Single changes to a nanobody designed against an inositol monophosphatase family protein

The target, an inositol monophosphatase family protein from Lactobacillales: MNINQLDQEVKSWFPEIKALIQENTSYKTKEKRDFRDLATEIDIAVQELIEDHIEQLPGQHTIIGEETYGQTKVDPKASHLWIIDPIDGTANFVKQKENYATMVTYFSHGQAKLAYIYDIFRDELYSASLGDGVYCNGKRLEPVADLSLRDSLIGISPQHNIKRDYFYYIAENAFDIRNCGCSSLDGISVIKGQYGAFVNPGGGPWDYAPFILMAQEMGLHFSNFSNQMPDYTRPSNFIIASPACFNELEPLIQSYTDTGNYSI

The starting binder, a nanobody (VHH): QLQLVESGGGLVQPGGSLRLSCEASGFTRSFGFNYWYRQAPGKQRELVAFILTKSYINYADSVKGRFTISRDNAKNTVYLQMNSLRPEDTAIYYCAKDYVIDLELEKYWGKGTPVTVSS

Predicted starting complex, target first:
Amino acid sequence: MNINQLDQEVKSWFPEIKALIQENTSYKTKEKRDFRDLATEIDIAVQELIEDHIEQLPGQHTIIGEETYGQTKVDPKASHLWIIDPIDGTANFVKQKENYATMVTYFSHGQAKLAYIYDIFRDELYSASLGDGVYCNGKRLEPVADLSLRDSLIGISPQHNIKRDYFYYIAENAFDIRNCGCSSLDGISVIKGQYGAFVNPGGGPWDYAPFILMAQEMGLHFSNFSNQMPDYTRPSNFIIASPACFNELEPLIQSYTDTGNYSI
Amino acid sequence: QLQLVESGGGLVQPGGSLRLSCEASGFTRSFGFNYWYRQAPGKQRELVAFILTKSYINYADSVKGRFTISRDNAKNTVYLQMNSLRPEDTAIYYCAKDYVIDLELEKYWGKGTPVTVSS
Repeated sequence: MNINQLDQEVKSWFPEIKALIQENTSYKTKEKRDFRDLATEIDIAVQELIEDHIEQLPGQHTIIGEETYGQTKVDPKASHLWIIDPIDGTANFVKQKENYATMVTYFSHGQAKLAYIYDIFRDELYSASLGDGVYCNGKRLEPVADLSLRDSLIGISPQHNIKRDYFYYIAENAFDIRNCGCSSLDGISVIKGQYGAFVNPGGGPWDYAPFILMAQEMGLHFSNFSNQMPDYTRPSNFIIASPACFNELEPLIQSYTDTGNYSI
Repeated sequence: QLQLVESGGGLVQPGGSLRLSCEASGFTRSFGFNYWYRQAPGKQRELVAFILTKSYINYADSVKGRFTISRDNAKNTVYLQMNSLRPEDTAIYYCAKDYVIDLELEKYWGKGTPVTVSS
């Protein structure tokens, strides 16, 4: 199976994910189910759906997922490595009923080849193939302007390990601050040119893996806070940014001490 | 040609058991939603059960605890094990399957298999 055939196969999974979500949110809302329990059921169901599809593919495939993380050792150079987050933005799913996404990233021999972020509520599939740019529902994204910090919206999570000085500096020097409560969709806002950066003090591989490819395809910066590519089989802090925003933010984030304690 | 064929229906006494099968042909991917519906005489068609994954299964309240849906992916076959059958379970049973073609989700139906629960 070549990469174009694999891309078409993966794209066919998202209508099924949409149907699963619609069955559980439109019909079962009348039954007044606890959305925390529903979110757990959907996480497991989407995870299993994606795993079932991958297991039918030719060859041996390794999967890292939020629900199964830490159960096996993973070779980052494996021929077929998948990193999945069935539902990113679970709190939003429970409380807002929007701004939640499925994330899928495919690596071969240590290189990101395909990346997908599906904004389920908006029915927007962001996809990237190595060397082919980033698309939303089949329409190629336009080049992103290299905005300064002053001219940019900056996505930032106030959780864990963000010191008050970092938040204060960004709040005083950016155009404004954003946090939609879903790392994948805050990161996509950078890919789309709506934010100048997204700064995340810690997440699992499933929170950042798509941006390894998507940032590269858009000429944007992606790294951990030490300006290095994270070991994408492990948790890390990360930044995705325009080059100008990264240059202005780099001194701040490099002073950050990584304790290894991530909320995943 | 995408096709679903039900089998295993028939006449059974109250308290008895039947196992329905739904064999899919022409579907290159066996995964996705698979359903059992039923339609009793003079009534609207109703959902009996569905399966998406091994952990994501649902049943109508009227059959919960008595019916079990399962799927054999190698055979492209979905089953409905019906135990403790009641006269109220008398209906034509239909299988259905969601399938993605050209990034569009479509539902396909079988022709049905009759089940009669009577003394």

The site is a helical surface of the target, where nonpolar residues such as P15, A19, L20, A45 and L49 lie among polar and acidic ones such as E16, N24, E48 and D52. The binder meets it with all three loops, CDR1, CDR2 and CDR3. Numbering runs sequentially along each chain and follows no antibody scheme. All structures and outcomes here are computed predictions, not measurements. Each mutant is made from the incumbent, the best design so far, and compared with it.

What happens to binding when the binder carries K54N? Predicted binding deteriorates sharply. K54 in CDR2 rests against the target's E48, and with asparagine there the model finds no reliable binding arrangement. A long, positive side chain probably suits this acidic neighbour better than a short, neutral one.

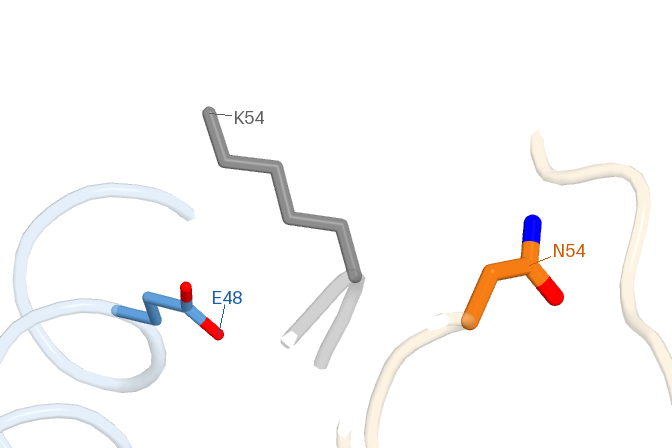
K54N beside the target's E48, with the old side chain gray, the new one orange and target residues blue. Here and below, any dashes link polar atoms that lie close in one sampled model; some don't hold up in repeat predictions, and the text doesn't count them.

Would you rate Y56I as positive, negative or null for affinity? Strongly negative, by prediction. Y56 in CDR2 lies against the target's L20, N24 and A45 and hydrogen-bonds to N24. The mutant cannot be placed with confidence, perhaps because isoleucine lacks both the broad ring and the hydroxyl.

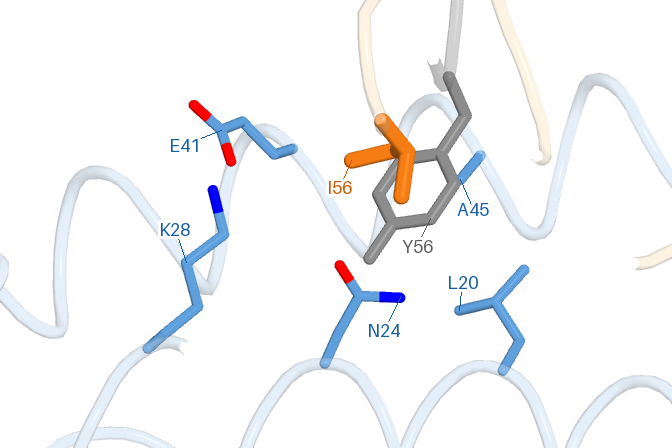
Y56I with the target's L20, N24, K28, E41 and A45.

What would you expect from Y35N? Expect weaker binding. Neither residue at this CDR1 position keeps steady contact with the target, so the effect is presumably indirect. Binder R29 loses its salt bridge to E9 and binder F31 leaves D52, while new contacts form from binder L52 to L49 and, as a salt bridge, from binder R71 to D52.

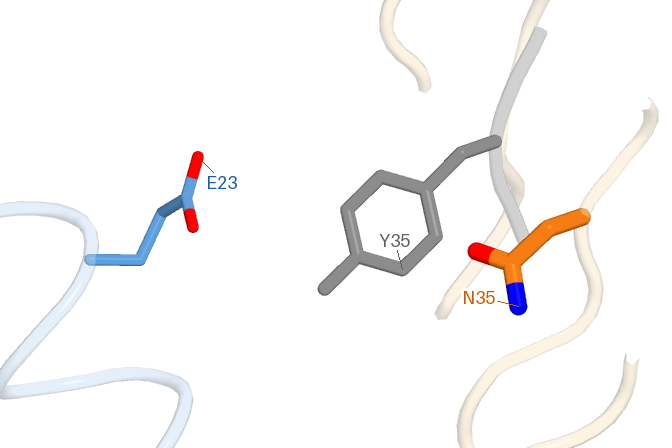
Y35N with the target's E23.

Is the S55G mutant a stronger binder than the incumbent? No, it is predicted to be much weaker. S55 in CDR2 holds the target's E48 with two hydrogen bonds, one through the backbone. Glycine removes the hydroxyl and may loosen the loop, which could explain why no dependable complex emerges.

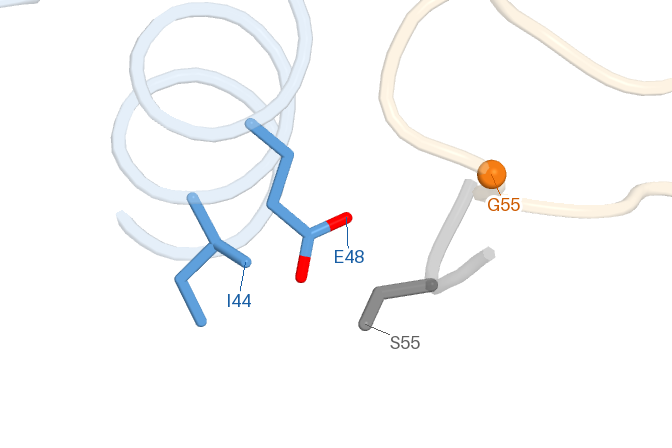
S55G laid onto the earlier design's pose, with the target's I44 and E48.

How does binding respond to L105Q? It deteriorates greatly in the model. L105 in CDR3 only grazes the target's P15, E16 and A19, yet glutamine leaves the binder's placement uncertain. Such light contacts hardly explain so large a loss, though leucine may help shape the loop.

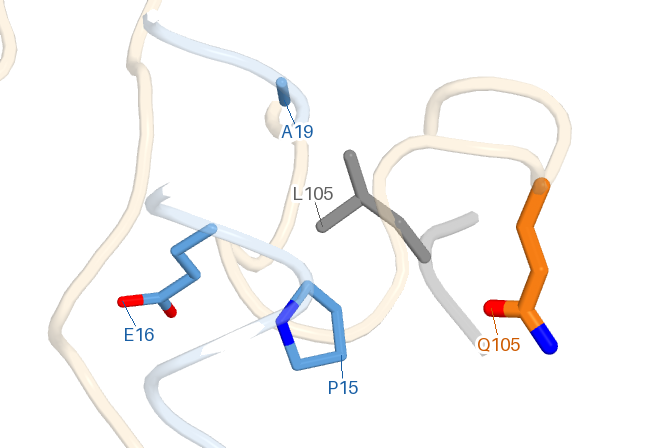
L105Q laid onto the earlier design's pose, with the target's P15, E16 and A19.

Is L103Y positive, negative or null for affinity? Negative, the prediction says. Leucine and tyrosine at this CDR3 position both lean on the target's K11. Over in CDR2, however, K54 loses its contact with the target's E48, and S55 loses its backbone hydrogen bond to that residue. The larger ring may shift how the whole binder sits.

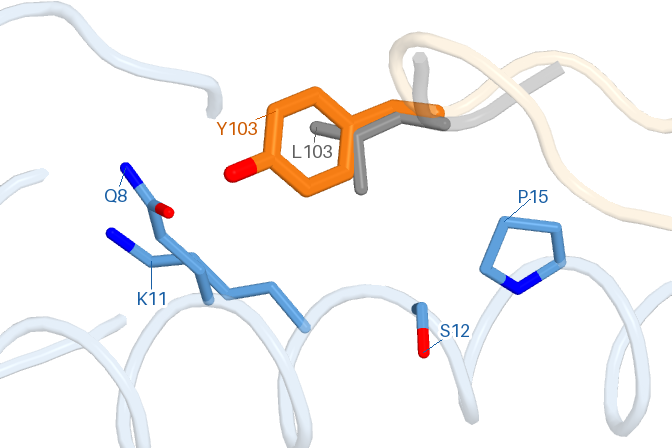
L103Y with the target's Q8, K11, S12 and P15.

What would you expect if L103V were applied instead? Expect weaker binding. Where leucine reaches the target's K11, valine merely brushes P15. It is still nonpolar, but apparently too short to do the same work.

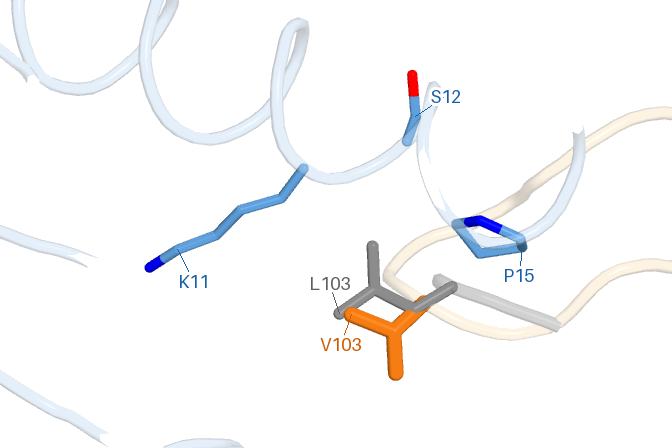
L103V with the target's K11, S12 and P15.

Does L103G make a stronger binder than the incumbent? No, a far weaker one by prediction. The side chain that met the target's K11 is gone, and no convincing pose remains. Taken with tyrosine and valine, this suggests that the position needs something close to leucine in size and shape.

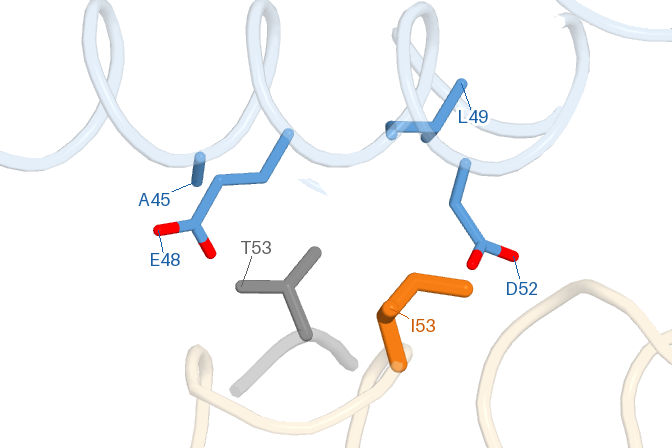
L103G with the target's K11, S12 and P15.

What happens to binding with T53I? Computed binding falls steeply. T53 in CDR2 nestles against the target's E48 and L49 and hydrogen-bonds to E48, whereas the mutant has no settled placement. Isoleucine keeps the branching but replaces the hydroxyl with hydrocarbon, probably a poor trade beside a carboxylate.

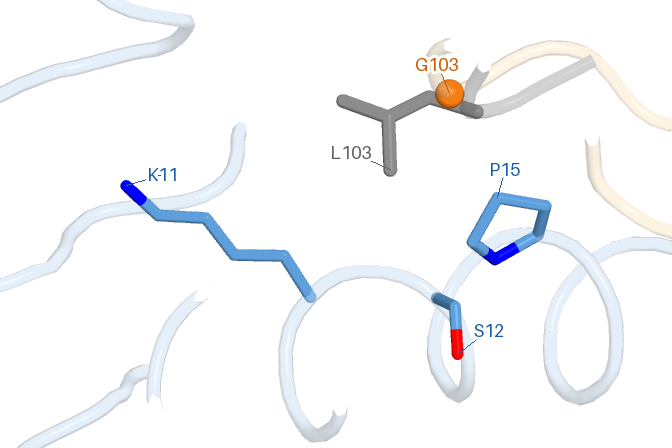
T53I with the target's A45, E48, L49 and D52.

How would you rate Y35F for affinity: positive, negative or null? Strongly negative in the model. Binder Y35 has no lasting contact with the target, yet removing its hydroxyl leaves no trustworthy pose. The contacts do not explain this, or why phenylalanine costs more than asparagine does.

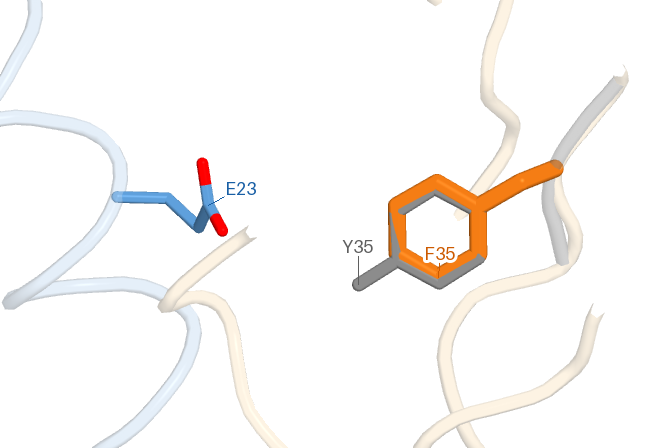
Y35F laid onto the earlier design's pose, with the target's E23.

What should you expect of F33P? Expect much weaker binding. F33 in CDR1 covers the target's nonpolar A19 and L20, and the proline mutant cannot be reliably positioned. Losing the ring probably uncovers this patch, and proline may also distort the loop.

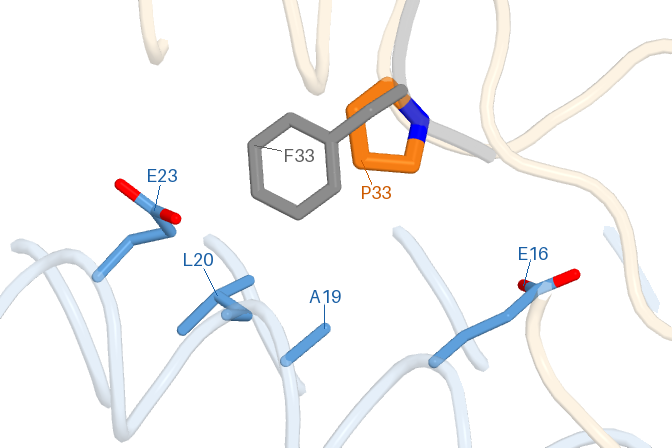
F33P with the target's E16, A19, L20 and E23.

Is the N58G mutant stronger than the incumbent, which is still the starting design? Yes, it is predicted to bind more strongly, and it becomes the incumbent. Neither residue at this CDR2 position steadily touches the target. Elsewhere, binder F33 gains contacts with the target's E16 and L49, and framework residue L47 meets the target's Y27. Glycine may give the binder room or flexibility to settle more closely.

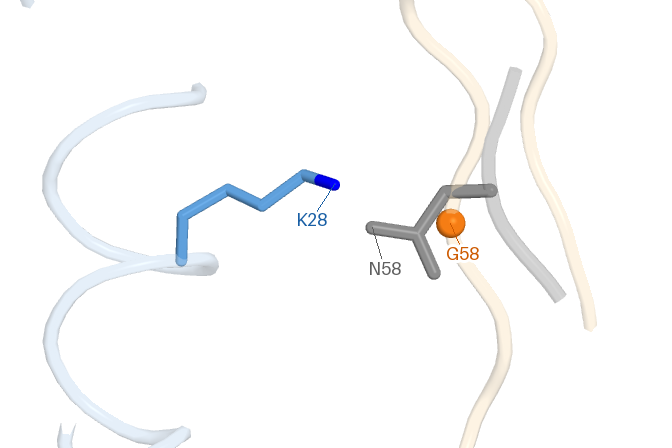
N58G with the target's K28.

What happens to binding when L52I is added? Predicted binding improves, and the change is kept alongside N58G. In the incumbent, L52 of CDR2 contacts the target's N24, while isoleucine contacts both N24 and L20. Branching nearer the backbone seems to fit this surface better, even though binder R29 loses its salt bridge to E9.

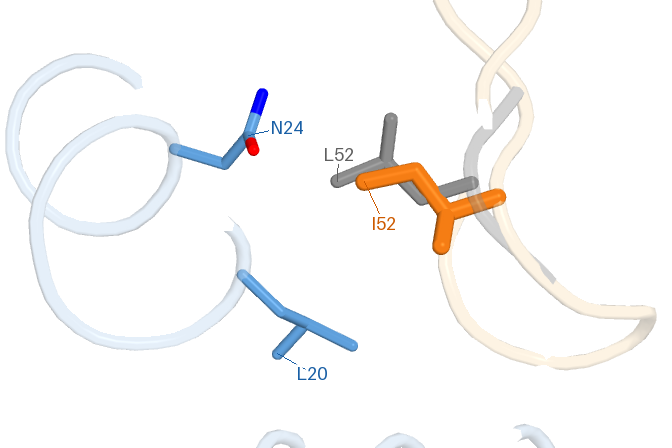
L52I with the target's L20 and N24.

Does F33R count as positive, negative or null for affinity? Strongly negative, as computed. Phenylalanine spans the target's E16, A19 and L20, whereas arginine keeps only A19 and forms a salt bridge with E23. Binder I52 also parts from L20, and binder F50 from K28. As with proline, lost nonpolar packing is the likely cause, and the new charge pair does not appear to repay it.

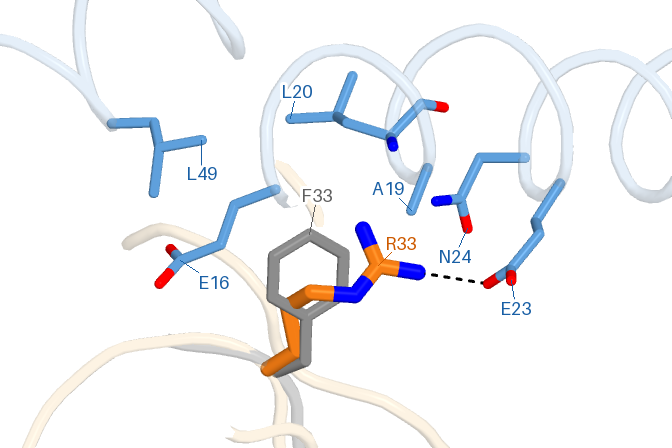
F33R with the target's E16, A19, L20, E23, N24 and L49.

What would you expect with V100L? Expect far weaker binding. V100 in CDR3 sits against the target's S12 and E16, and leucine against S12 and P15. Binder L103 loses its hold on K11, although binder L105 gains contact with E16 and binder Y56 hydrogen-bonds to the backbone of N24. The longer side chain may push CDR3 out of its fit.

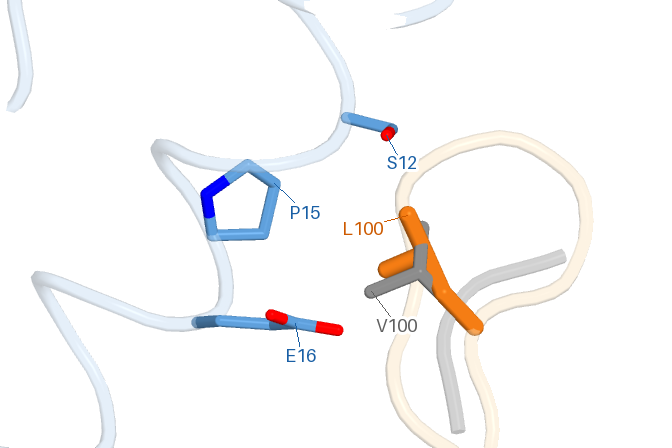
V100L with the target's S12, P15 and E16.

Is the R29Y mutant a stronger binder than the incumbent? Yes, stronger by prediction, and the change is kept. In the incumbent, R29 of CDR1 forms a salt bridge with the target's E16 and lies against H53. Tyrosine hydrogen-bonds to E16, keeps H53 and adds Q56. The wider packing of its ring, with a polar link retained, plausibly outweighs the lost charge pair.

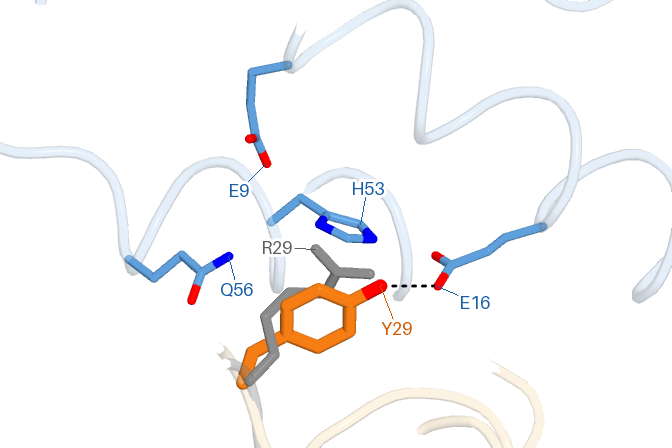
R29Y with the target's E9, E16, H53 and Q56.

The best design overall carries R29Y, L52I and N58G. It is predicted to bind far better than the start, and its interface is modelled with confidence.

Its sequence: QLQLVESGGGLVQPGGSLRLSCEASGFTYSFGFNYWYRQAPGKQRELVAFIITKSYIGYADSVKGRFTISRDNAKNTVYLQMNSLRPEDTAIYYCAKDYVIDLELEKYWGKGTPVTVSS

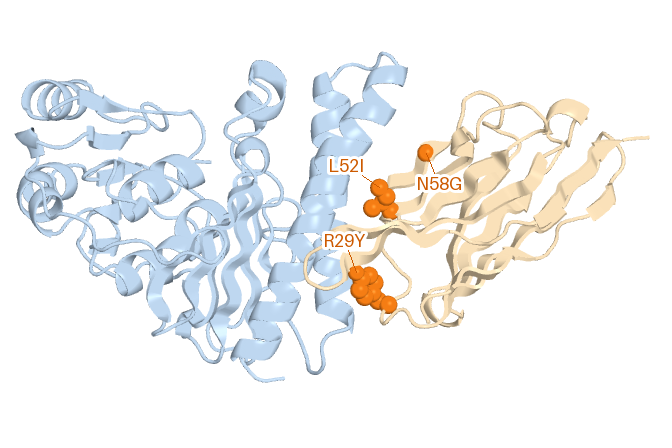
The whole final complex, with the target pale blue, the binder pale orange and the side chains changed by R29Y, L52I and N58G as orange spheres.

Against this target, the predictions favor a binder that surrounds the target's E48 with polar partners: small hydroxyl-bearing residues at 53 and 55, and lysine at 54. They favor aromatic rings at binder positions 33 and 56 and isoleucine at 52, which together cover the target's A19, L20, N24 and A45. Tyrosine at 29 joins binder F31 against the target's H53 and Q56 while hydrogen-bonding to E16. In CDR3, closely sized nonpolar residues do best, with valine at 100 and leucine at 103 along the target's helix from K11 to E16.

Residues with little or no direct contact matter too, and the predictions prefer glycine at 58, tyrosine at 35 and leucine at 105. They argue against stripping the target's E48 of its partners, replacing the rings at 33 or 56, resizing the side chains at 100 or 103, and giving up nonpolar packing at 33 for a salt bridge.